# Editing a minibinder against a Bacillaceae MPN domain-containing protein

A helical methionine lies at the centre of the binding site on this target, an MPN domain-containing protein from Bacillaceae. Two helices of a 63-residue minibinder meet around it. All structures and binding changes here come from a computational model that judges predicted interfaces, and none is measured.

Target sequence: MFRELRVPLNPDAGAAAAVNQKFDFYNKNVVYINRSVLNEIINHCREDLPYEACGLLSGQHGRNEMMWKIRSTEKSPTSFAMDMKQVSAALSGMKKLSQTMTGMYHSHPSAAPLPSRDDIRNFHDPAAAYFIISFANRKTSVKCFKIIDHKAFQVKFEVIR

Starting binder: STDEERRRFFERMLVVNRDAKEQGRRDYLRAVRDGADNVEEKREALQRRADNYQATKDILKAM

Predicted complex (target, then binder):
């Protein structure tokens, strides 16, 4: 069970109030993820060790109901890049199922489950749930974030059947 | 509205993947200049980034 923190990882005192108002707007609902989907994510990330793995999540109404495995083109234990052909195919598949992209994930084979500066810079979808799976210290841990105005906020998520 | 969201997503990824290719190009050229042991590794990384950038361009062109 993961504890939720609602403060930015590195808050700027001058901008924190405006970012917190946007956070409240985008985080009105609890993030949900199906147990089977969380298991698929962890299995994918484990299979790709020692490299970072990534993928997309889809569903409706803030529920992460389906995982779309995406090959990382970086082959790196400290970075990833989504194969854009597979991203395009995944987005087309979501449309055929009347689902929208509700989140994404990537793994940290050795780093803590916290987004890097590059992660924050590259992702600008404040409504999406951003999961990081860490295998640091021979333990599997999962944290979920929202990224709003170049700041990451850890959010609570609930695993559902 | 999902067509517009999808297009904006790929437009953002185009910038990300272009920057990754340019960084790969700089890394490769530096390795060549310095006679580094990892020149072939850098060339292969650049090629993967270039292919992914081109795929993003092709996807946007087809939309």
């Amino acid at each position: 069970m993961f504890r939720e923190l609602r403060v930015p990882l590195n808050p700027d005192a001058g901008a924190a109030a405006a970012v917190n108002q946007k956070f409240d707007f985008y985080n009105k609902n609890v993030v949900y993820i199906n147990r089977s989907v969380l298991n698929e994510i962890i299995n994918h990330c484990r299979e790709d060790l020692p490299y970072e793995a990534c993928g997309l999540l889809s569903g409706q109404h803030g529920r992460n109901e389906m995982m779309w495995k995406i090959r990382s083109t970086e082959k790196s234990p400290t970075s990833f890049a989504m194969d854009m052909k597979q991203v395009s195919a995944a987005l087309s598949g979501m449309k055929k199922l009347s689902q929208t992209m509700t989140g994404m994930y990537h793994s940290h084979p050795s780093a803590a489950p916290l987004p890097s500066r590059d992660d924050i810079r590259n992702f600008h979808d404040p409504a999406a749930a951003y999961f990081i799976i860490s295998f640091a210290n021979r333990k599997t841990s999962v944290k979920c974030f929202k990224i709003i105005d170049h700041k990451a906020f850890q959010v609570k998520f609930e695993v559902i059947r | 509205s999902t067509d517009e969201e999808r297009r904006r997503f790929f437009e953002r990824m185009l910038v990300v993947n272009r920057d990754a290719k340019e960084q790969g190009r700089r890394d490769y050229l530096r390795a060549v200049r310095d006679g580094a042991d990892n020149v072939e590794e850098k060339r292969e990384a650049l090629q993967r980034r270039a292919d992914n950038y081109q795929a993003t361009k092709d996807i946007l062109k087809a939309m």

That methionine, target M84, touches binder F10, M13, N52 and I59. Every edit is made in the binder, and each mutant is built on the running best, initially the starting design.

## E5R and V39A

E5R with V39A leaves the design a stronger predicted binder. E5, in the first helix, has no stable partner, whereas R5 forms a salt bridge with target D125 and hydrogen-bonds to the backbone of target M101. Position 39, in the second helix, stays out of contact, so the arginine is the likelier contributor, though it is not tested alone. Both edits are kept.

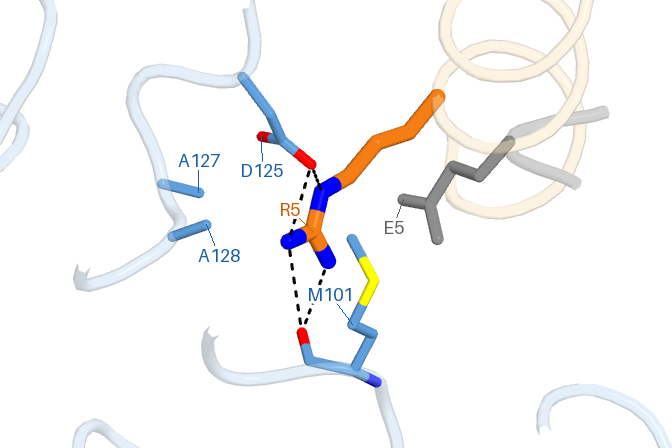
E5R beside target M101 and D125, with the old side chain gray, the new one orange and target residues blue. Here and below, any dashes link polar atoms that lie close in one sampled model; the text follows the consensus of the predictions, so the two can differ.

## E22R and A45R

Were the binder to take on E22R and A45R, the expected result would be improved binding. Position 22 has no lasting target contact before or after. R45 reaches target E74, as alanine cannot, and joins binder R49 in pairing with this acidic loop residue, a plausible source of the gain. Both edits carry forward.

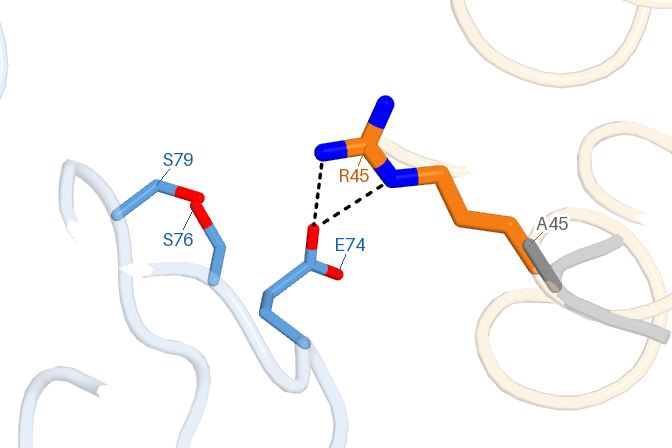
A45R with target E74, S76 and S79.

## R49A and I59L

Checked in silico, R49A with I59L looks like a large downgrade. A49 loses the salt bridge to target E74, while L59 still lies against target M84 and S88. The missing charge pair is the more visible explanation, although leucine's different branching may also matter.

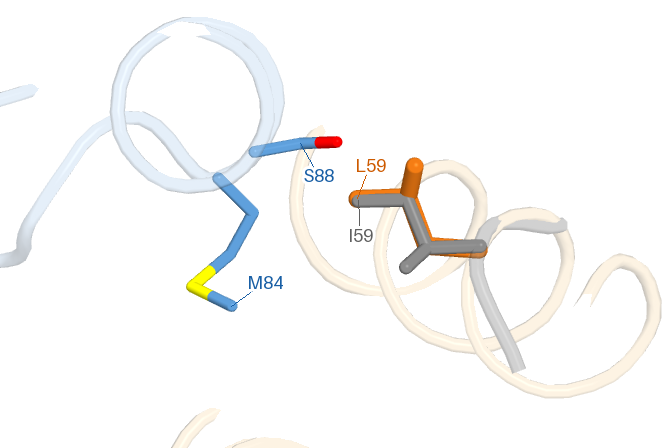
I59L with target M84 and S88.

## D3E and N52D

With D3E and N52D present, the binder's hold is predicted to loosen sharply. E3 turns a marginal contact with target K95 into a salt bridge. D52, however, exchanges hydrogen bonds to the backbone of target M82 and M84 for one to target T73, and sits near the target's acidic D83. Losing the amide donor and adding repulsion probably outweigh the bridge.

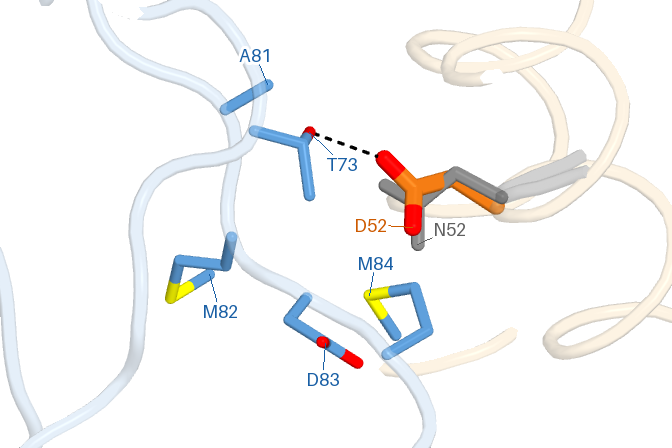
N52D with target T73, M82, D83 and M84.

## R5E and R45A

The computed affinity of the R5E, R45A mutant comes out far behind the running best. These reversions remove the salt bridges to target D125 and E74 and the bond to the target's M101 backbone. This supports the joint value of the two arginines without separating their shares.

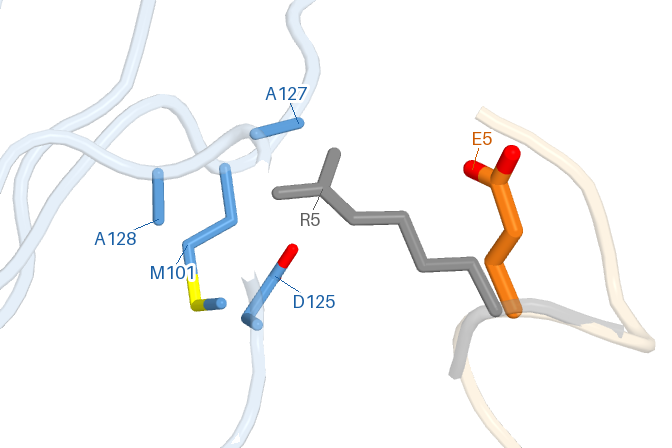
R5E with target M101, D125, A127 and A128.

## R5L and R12K

R5L with R12K yields a weaker binder in the model. Leucine cannot make arginine's polar links to target M101 and D125. K12 only grazes target H124, where the longer R12 both rests on the residue and bonds to its backbone. Either loss could contribute.

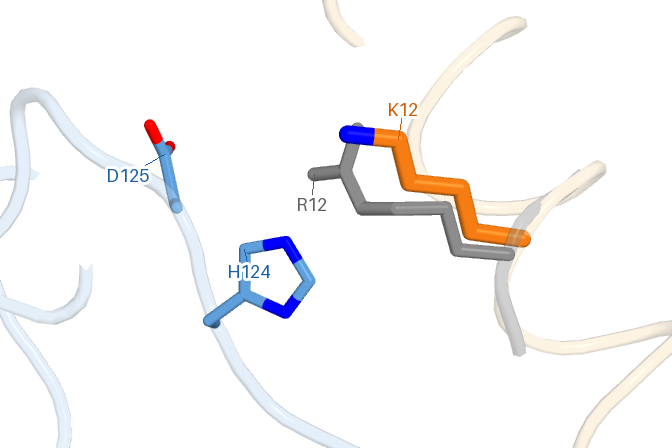
R12K with target H124 and D125.

## F9G and M13I

Adopting F9G and M13I would bring a large predicted loss of binding. Glycine removes the ring that covers target V87 and M101, while I13 retains methionine's contact with target M84. The binder also shifts on the target, suggesting that hydrophobic bulk here helps seat the first helix.

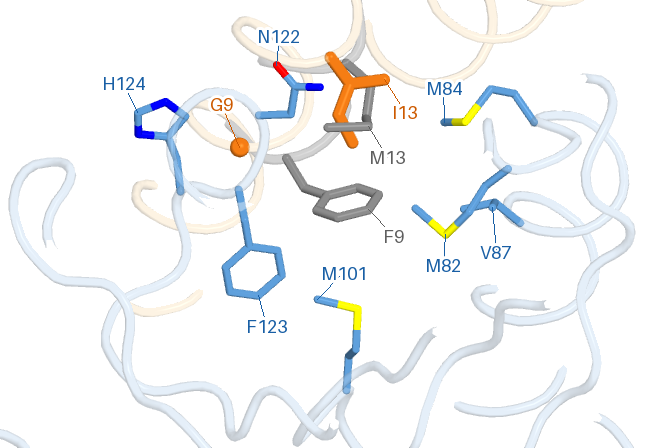
F9G and M13I with target M84, V87, M101 and H124.

## F10H and R48D

In silico, F10H with R48D looks like a downgrade. F10 fits against target M84, V87, S88 and L91, a largely nonpolar surface that the more polar histidine only brushes. The short D48 loses arginine's hydrogen bond to the backbone of target T73, so both binder helices give up contacts.

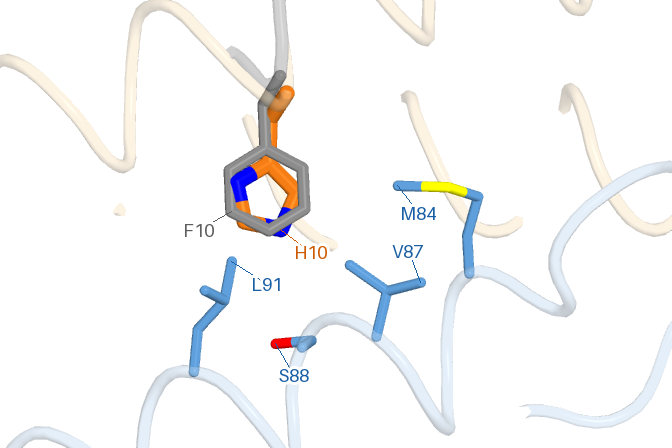
F10H with target M84, V87, S88 and L91.

## R5N and I59Y

Given R5N and I59Y, the modelled hold on the target loosens. N5 engages neither of arginine's partners, target M101 and D125. Y59 keeps isoleucine's contact with target S88 but leaves target M84, so the cost may arise at either position.

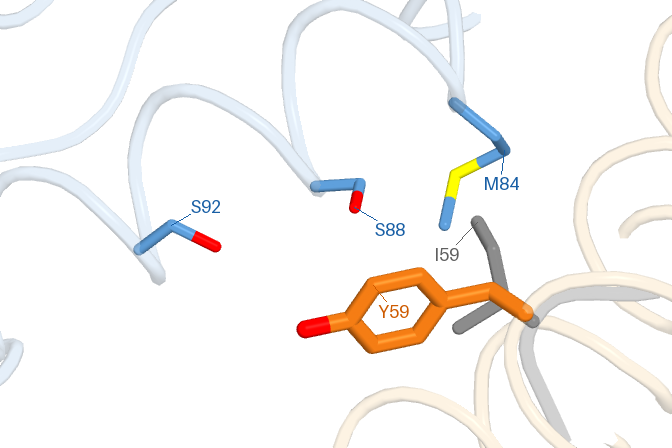
I59Y with target M84, S88 and S92.

## R6S and R12A

The predicted affinity of the R6S, R12A mutant comes out about even, and the running best stands. S6 removes a positive charge near target K95 but loses a bond to the target's L91 backbone. A12 still touches target H124, without arginine's backbone bond. Reduced repulsion may offset the lost bonds.

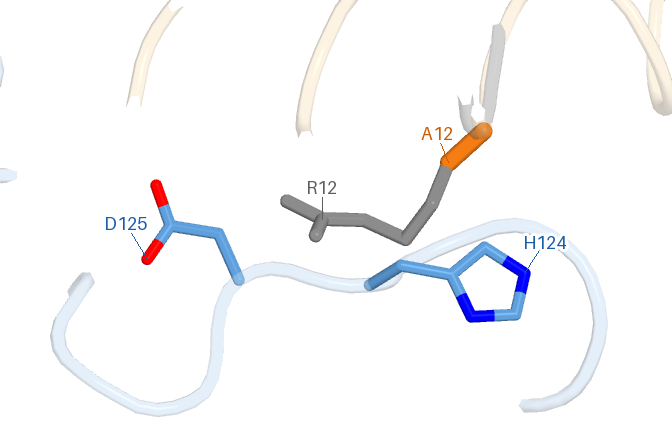
R12A with target H124 and D125.

## R6N and R12N

R6N with R12N makes a stronger predicted binder. N6 rests on target L91 in place of bonding to its backbone, and brings no charge near target K95. N12 preserves both the packing and the backbone bond at target H124. The pair may relieve repulsion while retaining more contact than serine and alanine do. This mutant becomes the running best.

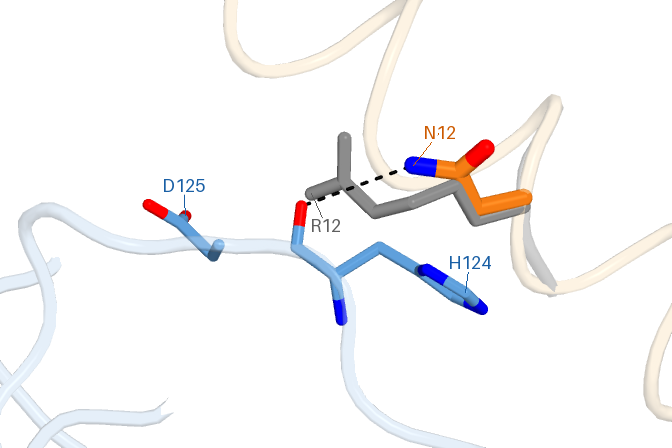
R12N with target H124 and D125.

## A55L and I59T

Were the binder to acquire A55L and I59T, computed binding would fall steeply. L55 touches target K85, as alanine does. The smaller, polar T59 loses target M84 and scarcely reaches target S88. New packing elsewhere, including binder T56 on target M84, apparently fails to compensate.

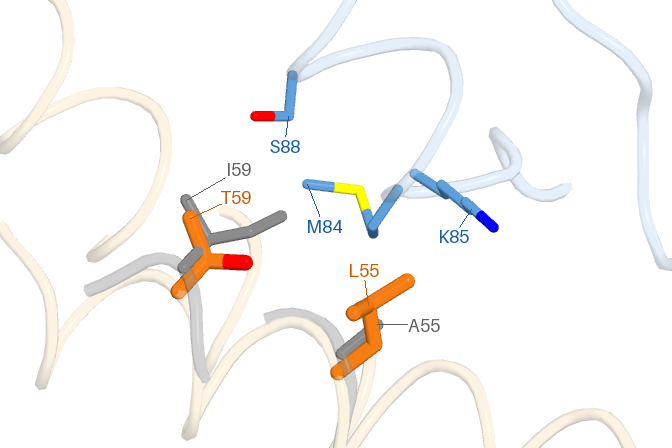
A55L and I59T with target M84, K85 and S88.

## N52V and I59Y

By computation, N52V with I59Y is a major downgrade. V52 touches target T73, but its side chain cannot hydrogen-bond to the backbone of target M82 and M84. Y59 here keeps target M84 and S88 and adds K85, which points to the lost asparagine bonds as the likelier cause.

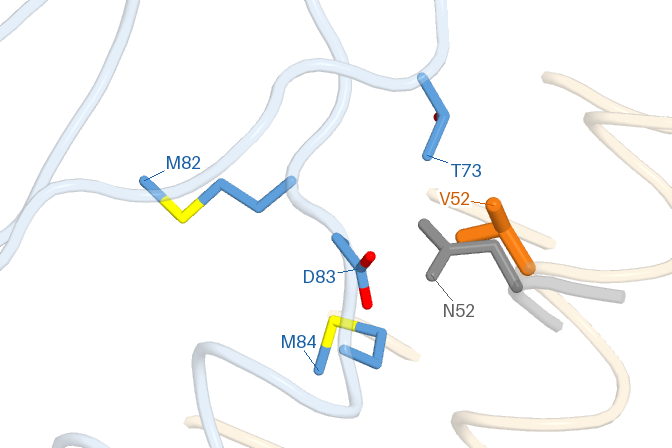
N52V with target T73, M82, D83 and M84.

## F10L and N12R

With F10L and N12R in place, the binder's grip is expected to stay about the same. L10 retains only target L91 from phenylalanine's broad footprint. R12 trades the backbone bond at target H124 for a salt bridge to target D125, possibly balancing the lost packing. Neither edit is kept.

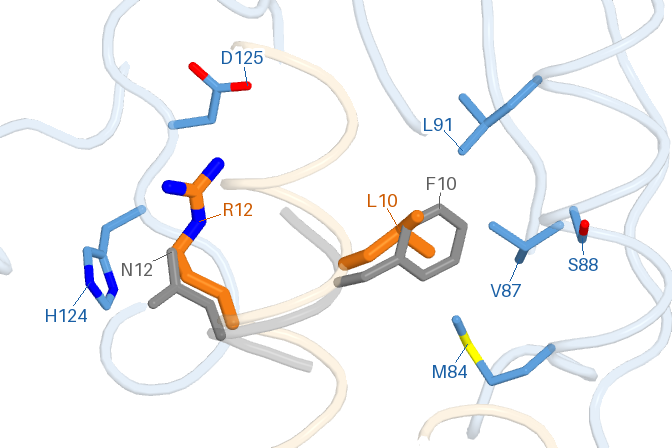
F10L and N12R with target M84, L91, H124 and D125.

## N12Y and N17F

Set against the running best, the N12Y, N17F mutant comes out roughly level in modelled affinity. Y12 moves its hydrogen bond from the target's H124 backbone to that of R121, and lies against target F123, H124 and H150. F17 firms up a faint contact with target M84, while binder F9 moves from target M101 to F123. The added aromatic surface brings no clear benefit and is not retained.

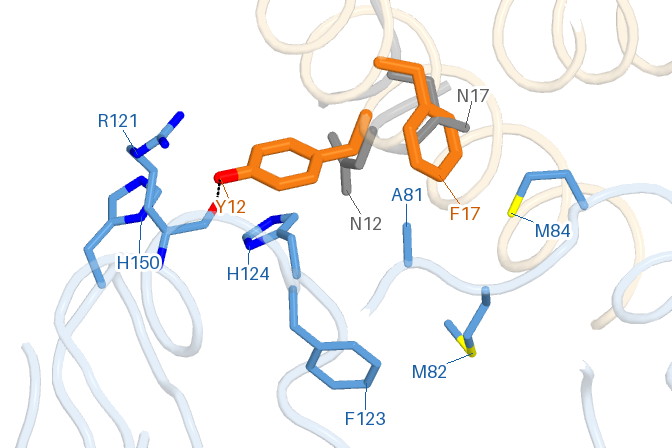
N12Y and N17F with target M84, R121, F123, H124 and H150.

## R5E and N12R

R5E with N12R leaves a predicted binder about as good as the running best, which stays. E5 again loses the links to target M101 and D125, and R12 touches target H124 without the backbone bond. Binder F9 and M13 pick up target V87 and M82, respectively, but the contacts do not clearly explain why losing R5 is tolerated here.

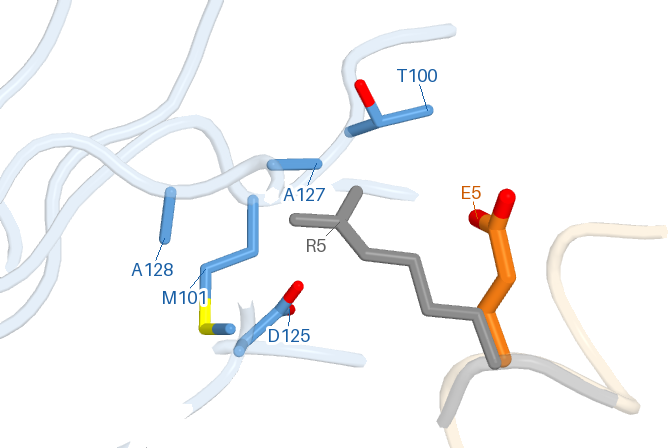
R5E with target T100, M101 and D125.

## M13F and N52F

Taking on M13F and N52F would cause a severe loss of predicted binding. Both original residues lie against target M84, and N52 also bonds to the backbone there. Two rigid rings may crowd this spot, but the model cannot place the mutant reliably, so its contacts are unknown.

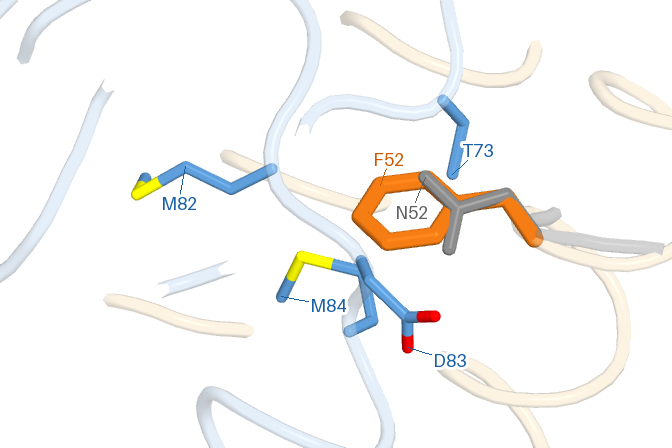
N52F laid onto the earlier design's pose, with target T73, M82, D83 and M84.

## N6Y and N12R

Checked in silico, N6Y with N12R looks like a wash. Y6 keeps target L91 and adds packing and a backbone bond at target M101. Meanwhile binder F9 loses that methionine, and R12 lacks the backbone bond to target H124. Gains and losses may cancel, and neither edit is adopted.

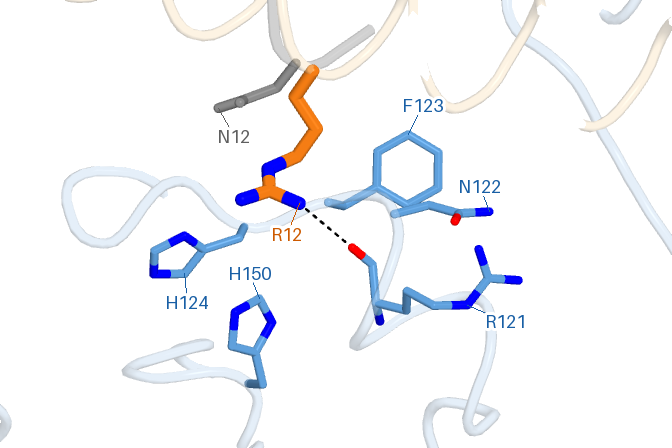
N12R with target R121, N122, F123, H124 and H150.

## The resulting design and what the target favors

The best design carries E5R, R6N, R12N, E22R, V39A and A45R. It is predicted to bind far better than the start, with a confidently modelled interface.

Final binder: STDERNRRFFENMLVVNRDAKRQGRRDYLRAVRDGADNAEEKRERLQRRADNYQATKDILKAM

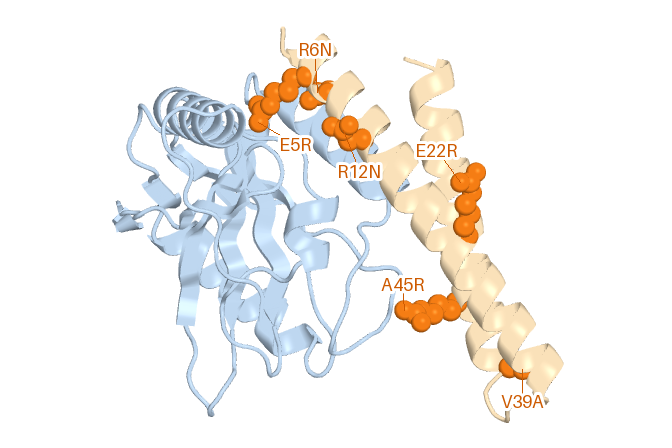
The final complex, with the target pale blue, the binder pale orange and side chains that differ from the start as orange spheres.

The predictions favor a nonpolar centre in which binder F9, F10, M13 and I59 cover target M84, V87, S88, L91 and M101. Beside it, binder N52 supplies an amide for the target backbone at M82 and M84, and every mutant replacing it fares far worse. At the edges, the model favors binder R45 and R49 facing target E74, and binder R48 reaching the target's T73 backbone. Binder R5 suits target D125, though it is dispensable in one pairing. Neutral asparagines do well together at binder positions 6 and 12, and both positions accept other side chains.

Because the edits come in pairs, the warnings for single positions are inferences. The predictions argue against glycine at binder position 9, histidine at 10, threonine or tyrosine at 59, and an acidic or hydrophobic residue at 52. They also discourage removing the arginines that face the target's T73–E74 loop.